Engineer: The target is a bacterial HPt domain-containing protein: MITDNDMPQGKKIIIRVDSDLEDLIPGFLENRRRDITAIFEALERSDYDYIAGTGHTMKGVGGGYGFDAITDIGGSIEAAAQQKDPVKIKHCLDELSNYLQCIEIVFEPG

The starting binder is a nanobody: QVQLVESGGGLVQVGGSLRLSCVVSGSIDGIYIMGWYRQAPGKRREMVADILNPDFTRYAGSVKGRFTISRDNAKKTSYLQMNNVKPEDTGVYYCRLLYIGSYWGQGTQVTVSS

Predicted structure:
């Protein structure tokens, strides 16, 4: 897992995605960014059910687009929300944010 | 203990520009979101913009293309560059920090004169 403290400047994670999915990827990634903000707001109101549900959805959709790290982070968010652990949830959001900043999408024919 | 200090508010003519700043004092670490909200007289507080990082910014539709949010992580500061201001941009502008919970500044007045 790459964090801001340990990440080399300019390093990118290449994600190769079937070009048939190209139209869906920007929305998928934007939804993950919105999830970060939504989870921060849910933490403010202690809505761990919302956070767990969001983590569960993230876990379920990540692998379908080739984003295995999103699947793993989603599972970690779900588990942390079930434990009502806001510090661990914030750590997971940091991981997600760093991942989304480091990926580079390459579309390839199927 | 976390505190937010806004600056840069004031009087600006229609079509002009103004830059708001918000500095976070106190100890924070890891991920946080900085944002700007505003409240016009007789209206509810509304989101203007927020920023997690340069690749993730959000804007209210009414300010898109005219306002730019940015942040300097080393200074723990967010900036709201307000260009081509309109009378409807008048209001009290509040800095918000989303961390574990929310923190708010005391607000800075922006008045757009015609």

How does it sit?

Analyst: Every structure and binding effect here comes from computation, not measurement. Numbering is sequential along each chain, without an antibody scheme.

The binder lies across target helices. In CDR1, I31 rests against target F40, K90, L93 and D94, I33 against T37 and F40, and D29's backbone hydrogen-bonds to K90. In CDR2, L52 meets target I36, F56 meets R33, and N53 hydrogen-bonds to S97. In CDR3, R96 forms salt bridges with target E41 and E44, L98 covers F40 and E41, Y99 and I100 lean on K90, and S102 hydrogen-bonds to E44. This is our template, the best design so far, on which each trial builds.

Engineer: Would the binder replacements D50W, F56W and Y99M improve our predicted hit?

Analyst: No, a large setback, with no reliable pose. Binder D50 only grazes target T37, while F56 and Y99 lie against target R33 and K90. The bulky tryptophans may crowd the interface, but the three effects can't be separated.

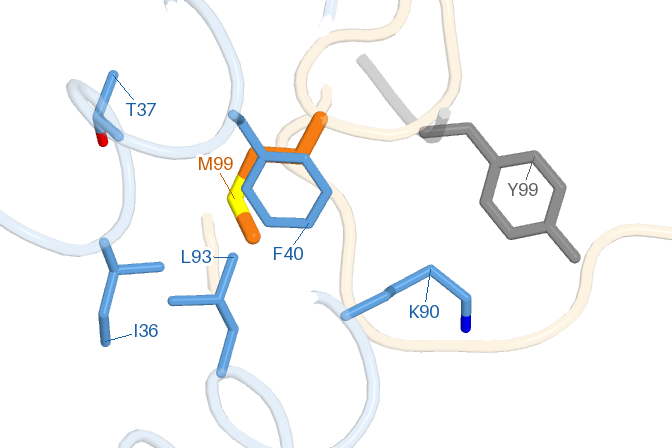
Y99M overlaid on the template's pose near target F40 and K90, with old side chains gray, new ones orange and target residues blue. Dashes in these pictures mark polar contacts in a single prediction; the text goes by what most predictions agree on, which may be fewer bonds.

Engineer: How do G30F and I31L affect the predicted favourability of binding?

Analyst: It drops sharply, and the pose becomes uncertain. Binder G30 skims target K90 and D94, perhaps leaving no room for a ring. Leucine also branches differently from I31, which could disturb the fit against target F40 and L93.

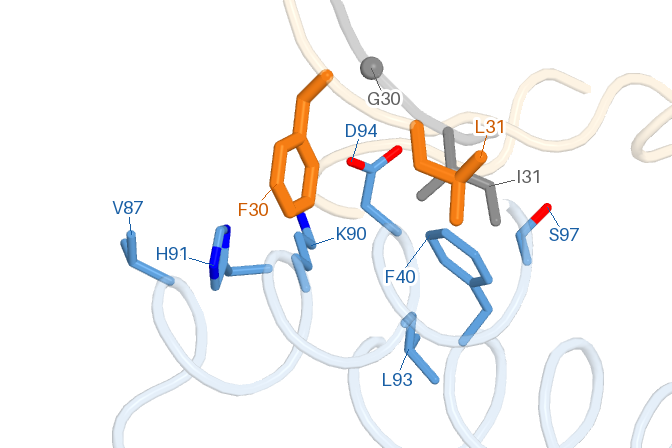
G30F and I31L with target F40, K90, L93 and D94.

Engineer: What's the predicted outcome of D55T with F56N?

Analyst: No meaningful shift, so the template stays. Binder position 55 hardly reaches target R33 and Q101 either way, and N56 lies against R33 as phenylalanine does. That contact apparently doesn't require a ring.

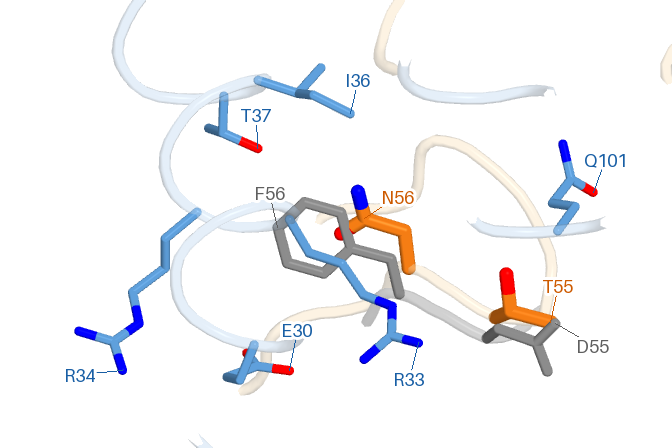
D55T and F56N with target R33 and Q101.

Engineer: Would a variant with R96N and L98I be expected to beat the template?

Analyst: No, it fares far worse and has no trustworthy pose. Short, neutral asparagine can't reproduce binder R96's salt bridges to target E41 and E44, and isoleucine reshapes the contact with target F40. Either could matter.

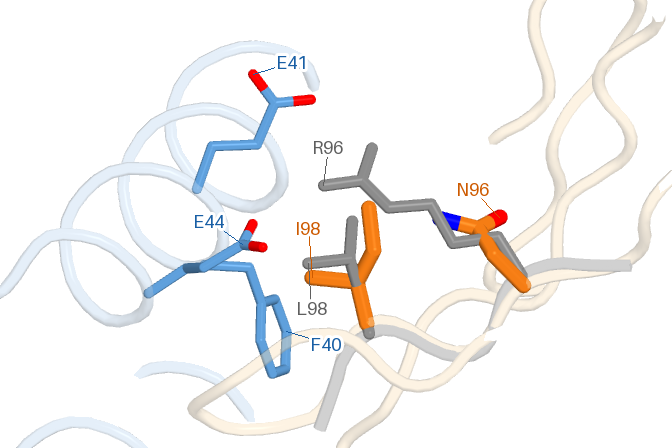
R96N and L98I overlaid on the template's pose near target F40, E41 and E44.

Engineer: What happens to computed binding with L98Y and Y99L?

Analyst: It falls steeply, leaving no dependable pose. Binder L98 fits against target F40 and E41, where tyrosine may be too large, though the simultaneous change beside target K90 clouds that reading.

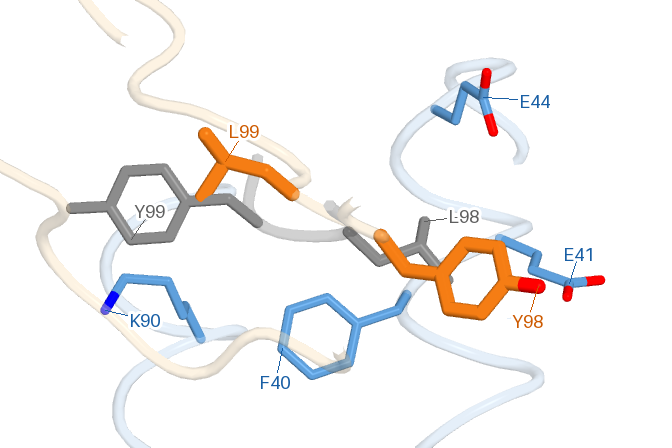
L98Y and Y99L overlaid on the template's pose near target F40, E41 and K90.

Engineer: And the predicted result of I33F with R58T?

Analyst: A large reduction, with no convincing placement. Binder I33 sits against target T37 and F40, a spot a ring might overfill. Binder R58 only brushes target T37 and E41, but threonine removes a positive charge near that glutamate.

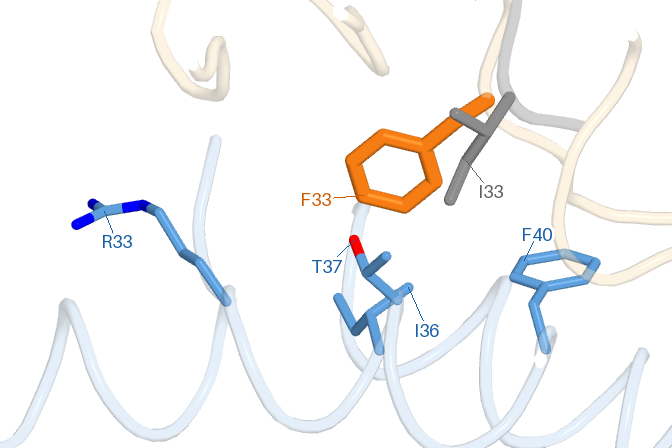
I33F overlaid on the template's pose near target T37 and F40.

Engineer: Would I33R, L52M and Y99F give us a better predicted binder?

Analyst: No, a major setback, without a credible pose. Arginine at binder position 33 brings charge against target F40's nonpolar ring, a plausible cost. But the binder's contacts with target I36 and K90 are altered too, through positions 52 and 99.

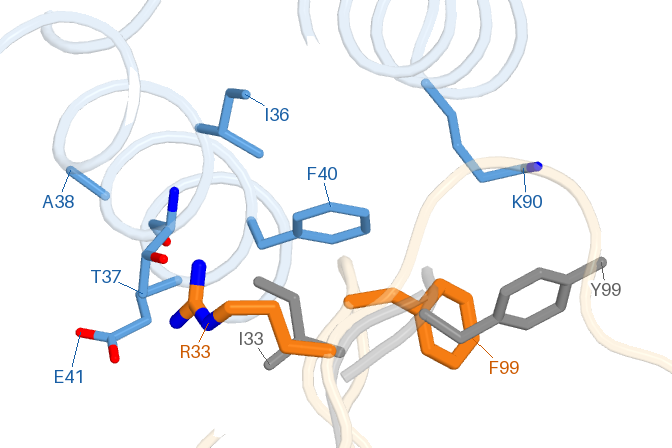
I33R and Y99F overlaid on the template's pose near target T37, F40 and K90.

Engineer: How does predicted favourability respond to I31V, P54I and T57P?

Analyst: It rises greatly, and this becomes the template. Binder V31 keeps target F40, L93 and D94, adds S97, and makes backbone hydrogen bonds to K90 and D94. The smaller side chain may let CDR1 settle closer.

Binder positions 54 and 57 have no lasting target contact before or after, but exchanging prolines could reshape CDR2. Its L52 gains target R33 and F56 gains E30, although N53 loses Q101 and D50 comes near the like-charged E41. No single replacement can take the credit.

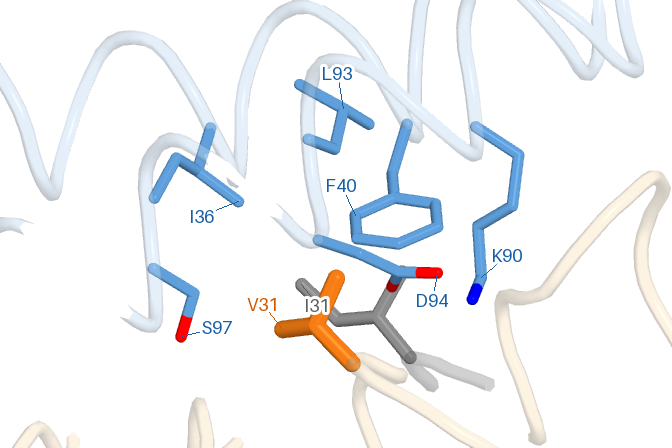
I31V with target F40, K90, L93, D94 and S97.

Engineer: What's the modelled outcome of Y32F with I100L?

Analyst: An improvement, and both carry forward. Binder position 32 still just grazes target F40, while L100 keeps K90 and loses V87, so the direct contacts don't explain it. Elsewhere, binder V31 gains target I36 and I54 reaches S97 and Q101. That may outweigh losses that include binder N53's hydrogen bond to target S97.

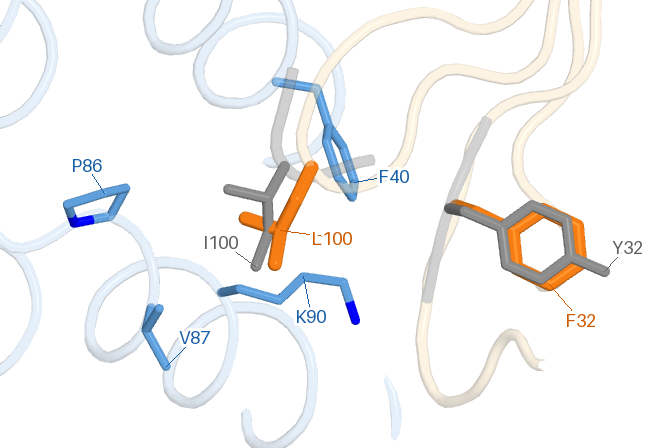
Y32F and I100L with target F40, V87 and K90.

Engineer: Would swapping in D50Y and I54H improve the predicted hit?

Analyst: No, a large setback, and the pose shifts. Binder Y50 meets target T37 and removes the like-charge pairing with E41, but H54 loses isoleucine's hold on target S97 and Q101. Binder R58 trades its salt bridge with target E41 for one with E30, approaching the positive R34. Removing one repulsion apparently doesn't pay for the rearrangement.

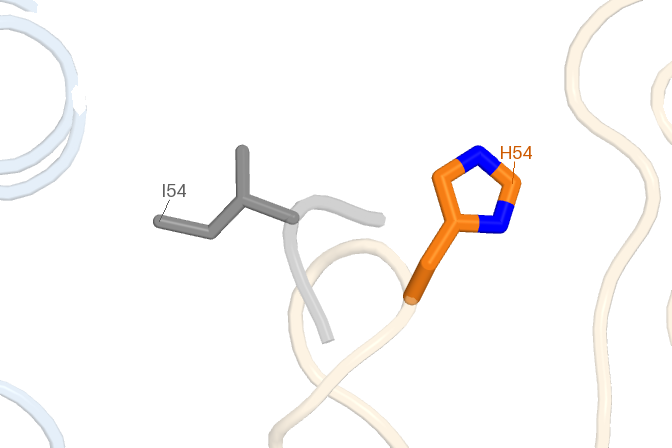
I54H with the old binder overlaid on the new pose, and no target residue near enough to draw.

Engineer: How is computed binding affected by F56H, R58Q and Y99E?

Analyst: It goes far down, with no reliable pose. Binder F56 spans target E30, R33 and R34, and histidine offers less nonpolar surface. Glutamine can't keep binder R58's salt bridge to target E41, and E99's opposite charge to target K90 doesn't rescue the combination.

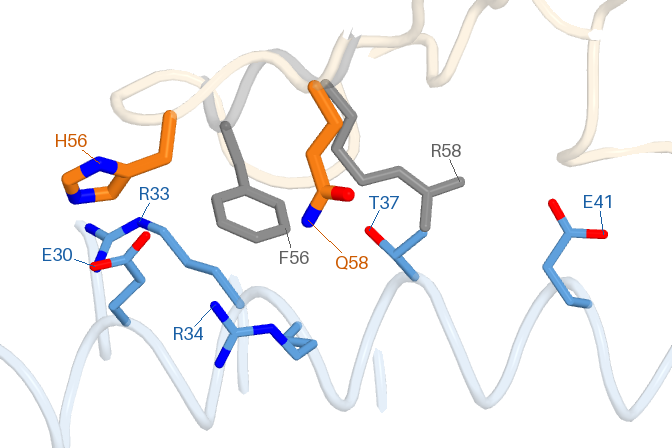
F56H and R58Q overlaid on the template's pose near target E30, R33, R34 and E41.

Engineer: What's the predicted result of F56Y with Y99S?

Analyst: An improvement, giving a new template. Binder Y56 keeps target E30, R33 and R34 and adds T37; a ring with a hydroxyl plausibly suits that polar surface. Binder S99 only skims target F40 and K90, yet neighbouring L100 gains P86 and V87, perhaps using the freed space. Binder I54 also gains a backbone hydrogen bond to target R33, while S102 loses one to E44.

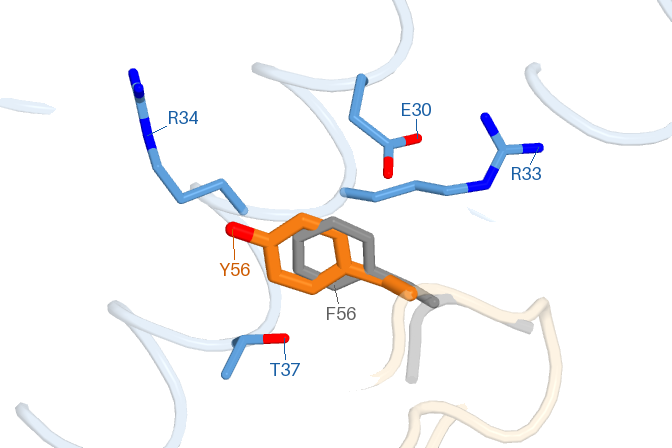
F56Y with target E30, R33, R34 and T37.

Engineer: Would G30R with R96Y be expected to improve on that?

Analyst: No, it's far worse, with no dependable pose. Arginine at binder position 30 might pair with target D94, but it adds bulk and charge near K90. Tyrosine meanwhile can't supply binder R96's salt bridge to target E44.

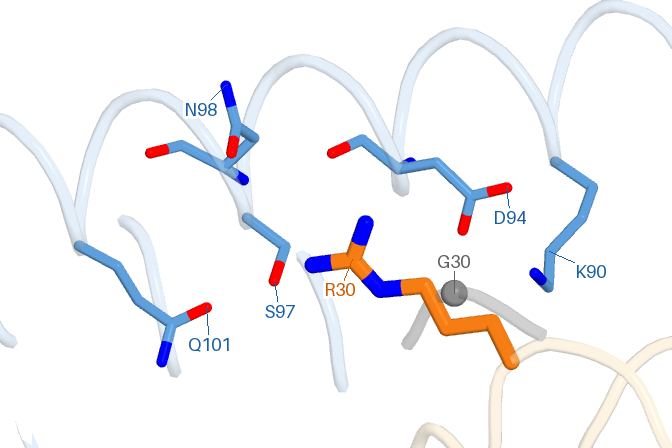
G30R overlaid on the template's pose near target K90 and D94.

Engineer: How do V31I, F32Y and I54P affect predicted favourability?

Analyst: It goes down, so the template stands. All three restore starting residues. Binder I31 keeps the backbone bonds to target K90 and D94, suggesting valine isn't required for them, but loses I36. Binder Y32 no longer grazes target F40, P54 gives up R33, S97 and Q101, and L52 loses R33 and F40. A weaker CDR2 grip may outweigh the gains, which include binder R96's salt bridge to target E41.

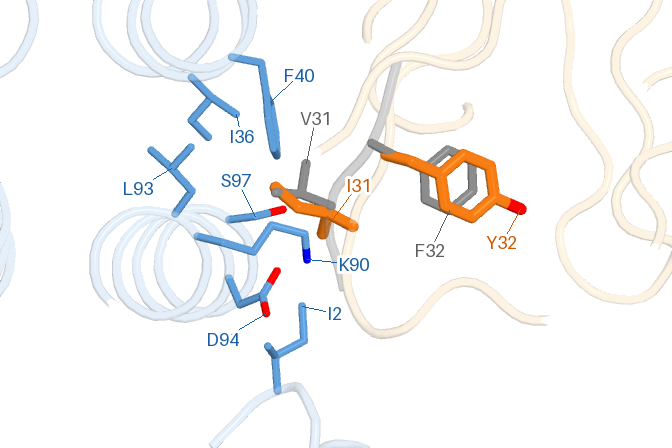
V31I and F32Y with target I36, F40, K90 and D94.

Engineer: What's the computed outcome of G30R with R58W?

Analyst: A large reduction, and no convincing pose. Binder R58 rests on target T37 and pairs with E41; tryptophan gives up that charge. G30R appears in another poor combination, but is never tested alone.

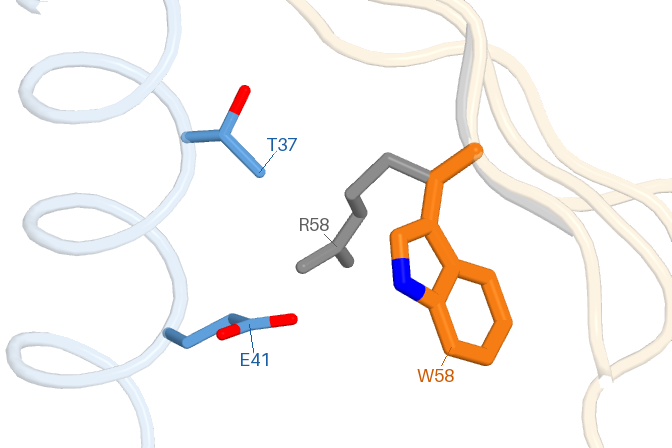
R58W overlaid on the template's pose near target T37 and E41.

Engineer: Would G30L and L98Q make a better predicted binder?

Analyst: No, a severe setback, with an uncertain pose. Binder L98 lies against target F40 and E44, and polar glutamine probably covers the ring poorly. Leucine at binder position 30 may also crowd the loop or remove flexibility it needs.

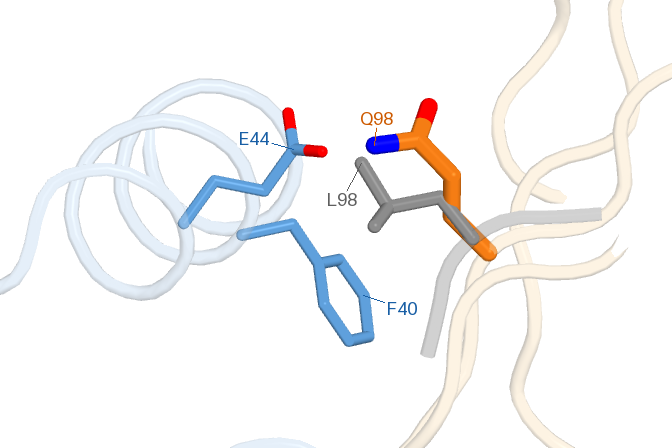
L98Q overlaid on the template's pose near target F40 and E44.

Engineer: What do I33E and S99F do to modelled binding?

Analyst: It falls a long way, without a trustworthy pose. Glutamate replaces binder I33's nonpolar contact with target T37 and F40, bringing negative charge near E41. Phenylalanine restores bulk at binder position 99, though tyrosine is tolerated there earlier, so position 33 seems the likelier cause.

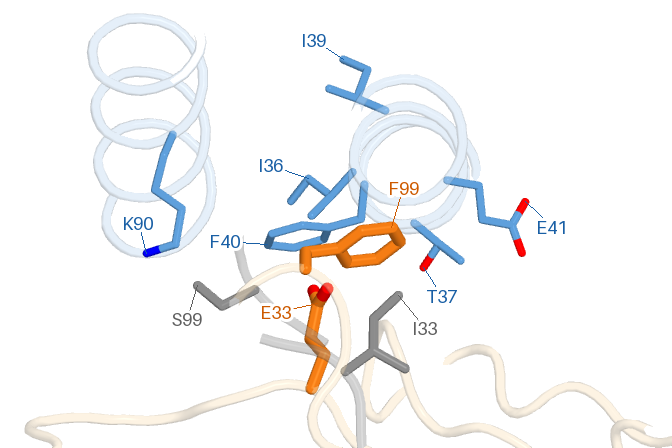
I33E and S99F overlaid on the template's pose near target T37, F40, E41 and K90.

Engineer: Which design comes out best overall?

Analyst: The one carrying I31V, Y32F, P54I, F56Y, T57P, Y99S and I100L. It has a confidently modelled interface and is predicted to bind far better than the start: QVQLVESGGGLVQVGGSLRLSCVVSGSIDGVFIMGWYRQAPGKRREMVADILNIDYPRYAGSVKGRFTISRDNAKKTSYLQMNNVKPEDTGVYYCRLLSLGSYWGQGTQVTVSS

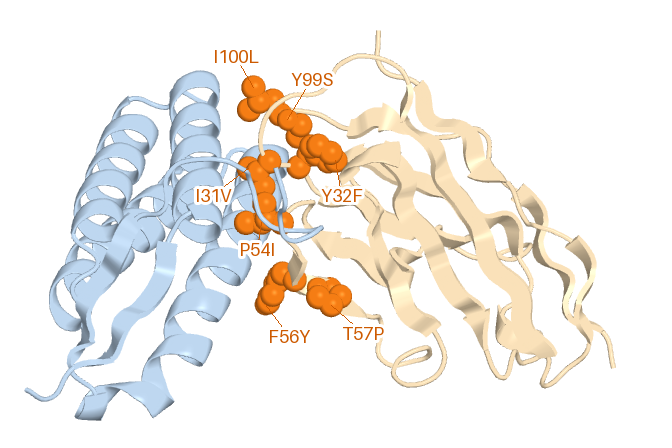
The final complex, with the target pale blue, the binder pale orange and side chains that differ from the start as orange spheres.

Engineer: So what does this target want from a binder?

Analyst: The predictions favour aliphatic side chains around target F40, supplied by binder V31, I33, L52 and L98, with CDR1 backbone bonds to target K90 and D94. They favour binder I54 against target S97 and Q101, Y56 across E30, R33, R34 and T37, and L100 against P86, V87 and K90, with a small neighbour at binder position 99. Binder arginines 58 and 96 complement target E41 and E44.

They disfavour losing those arginines, enlarging binder G30, putting large rings at binder position 50, and placing rings or polar groups at binder positions 33 and 98. Because every trial combines replacements, these preferences are inferences rather than isolated effects.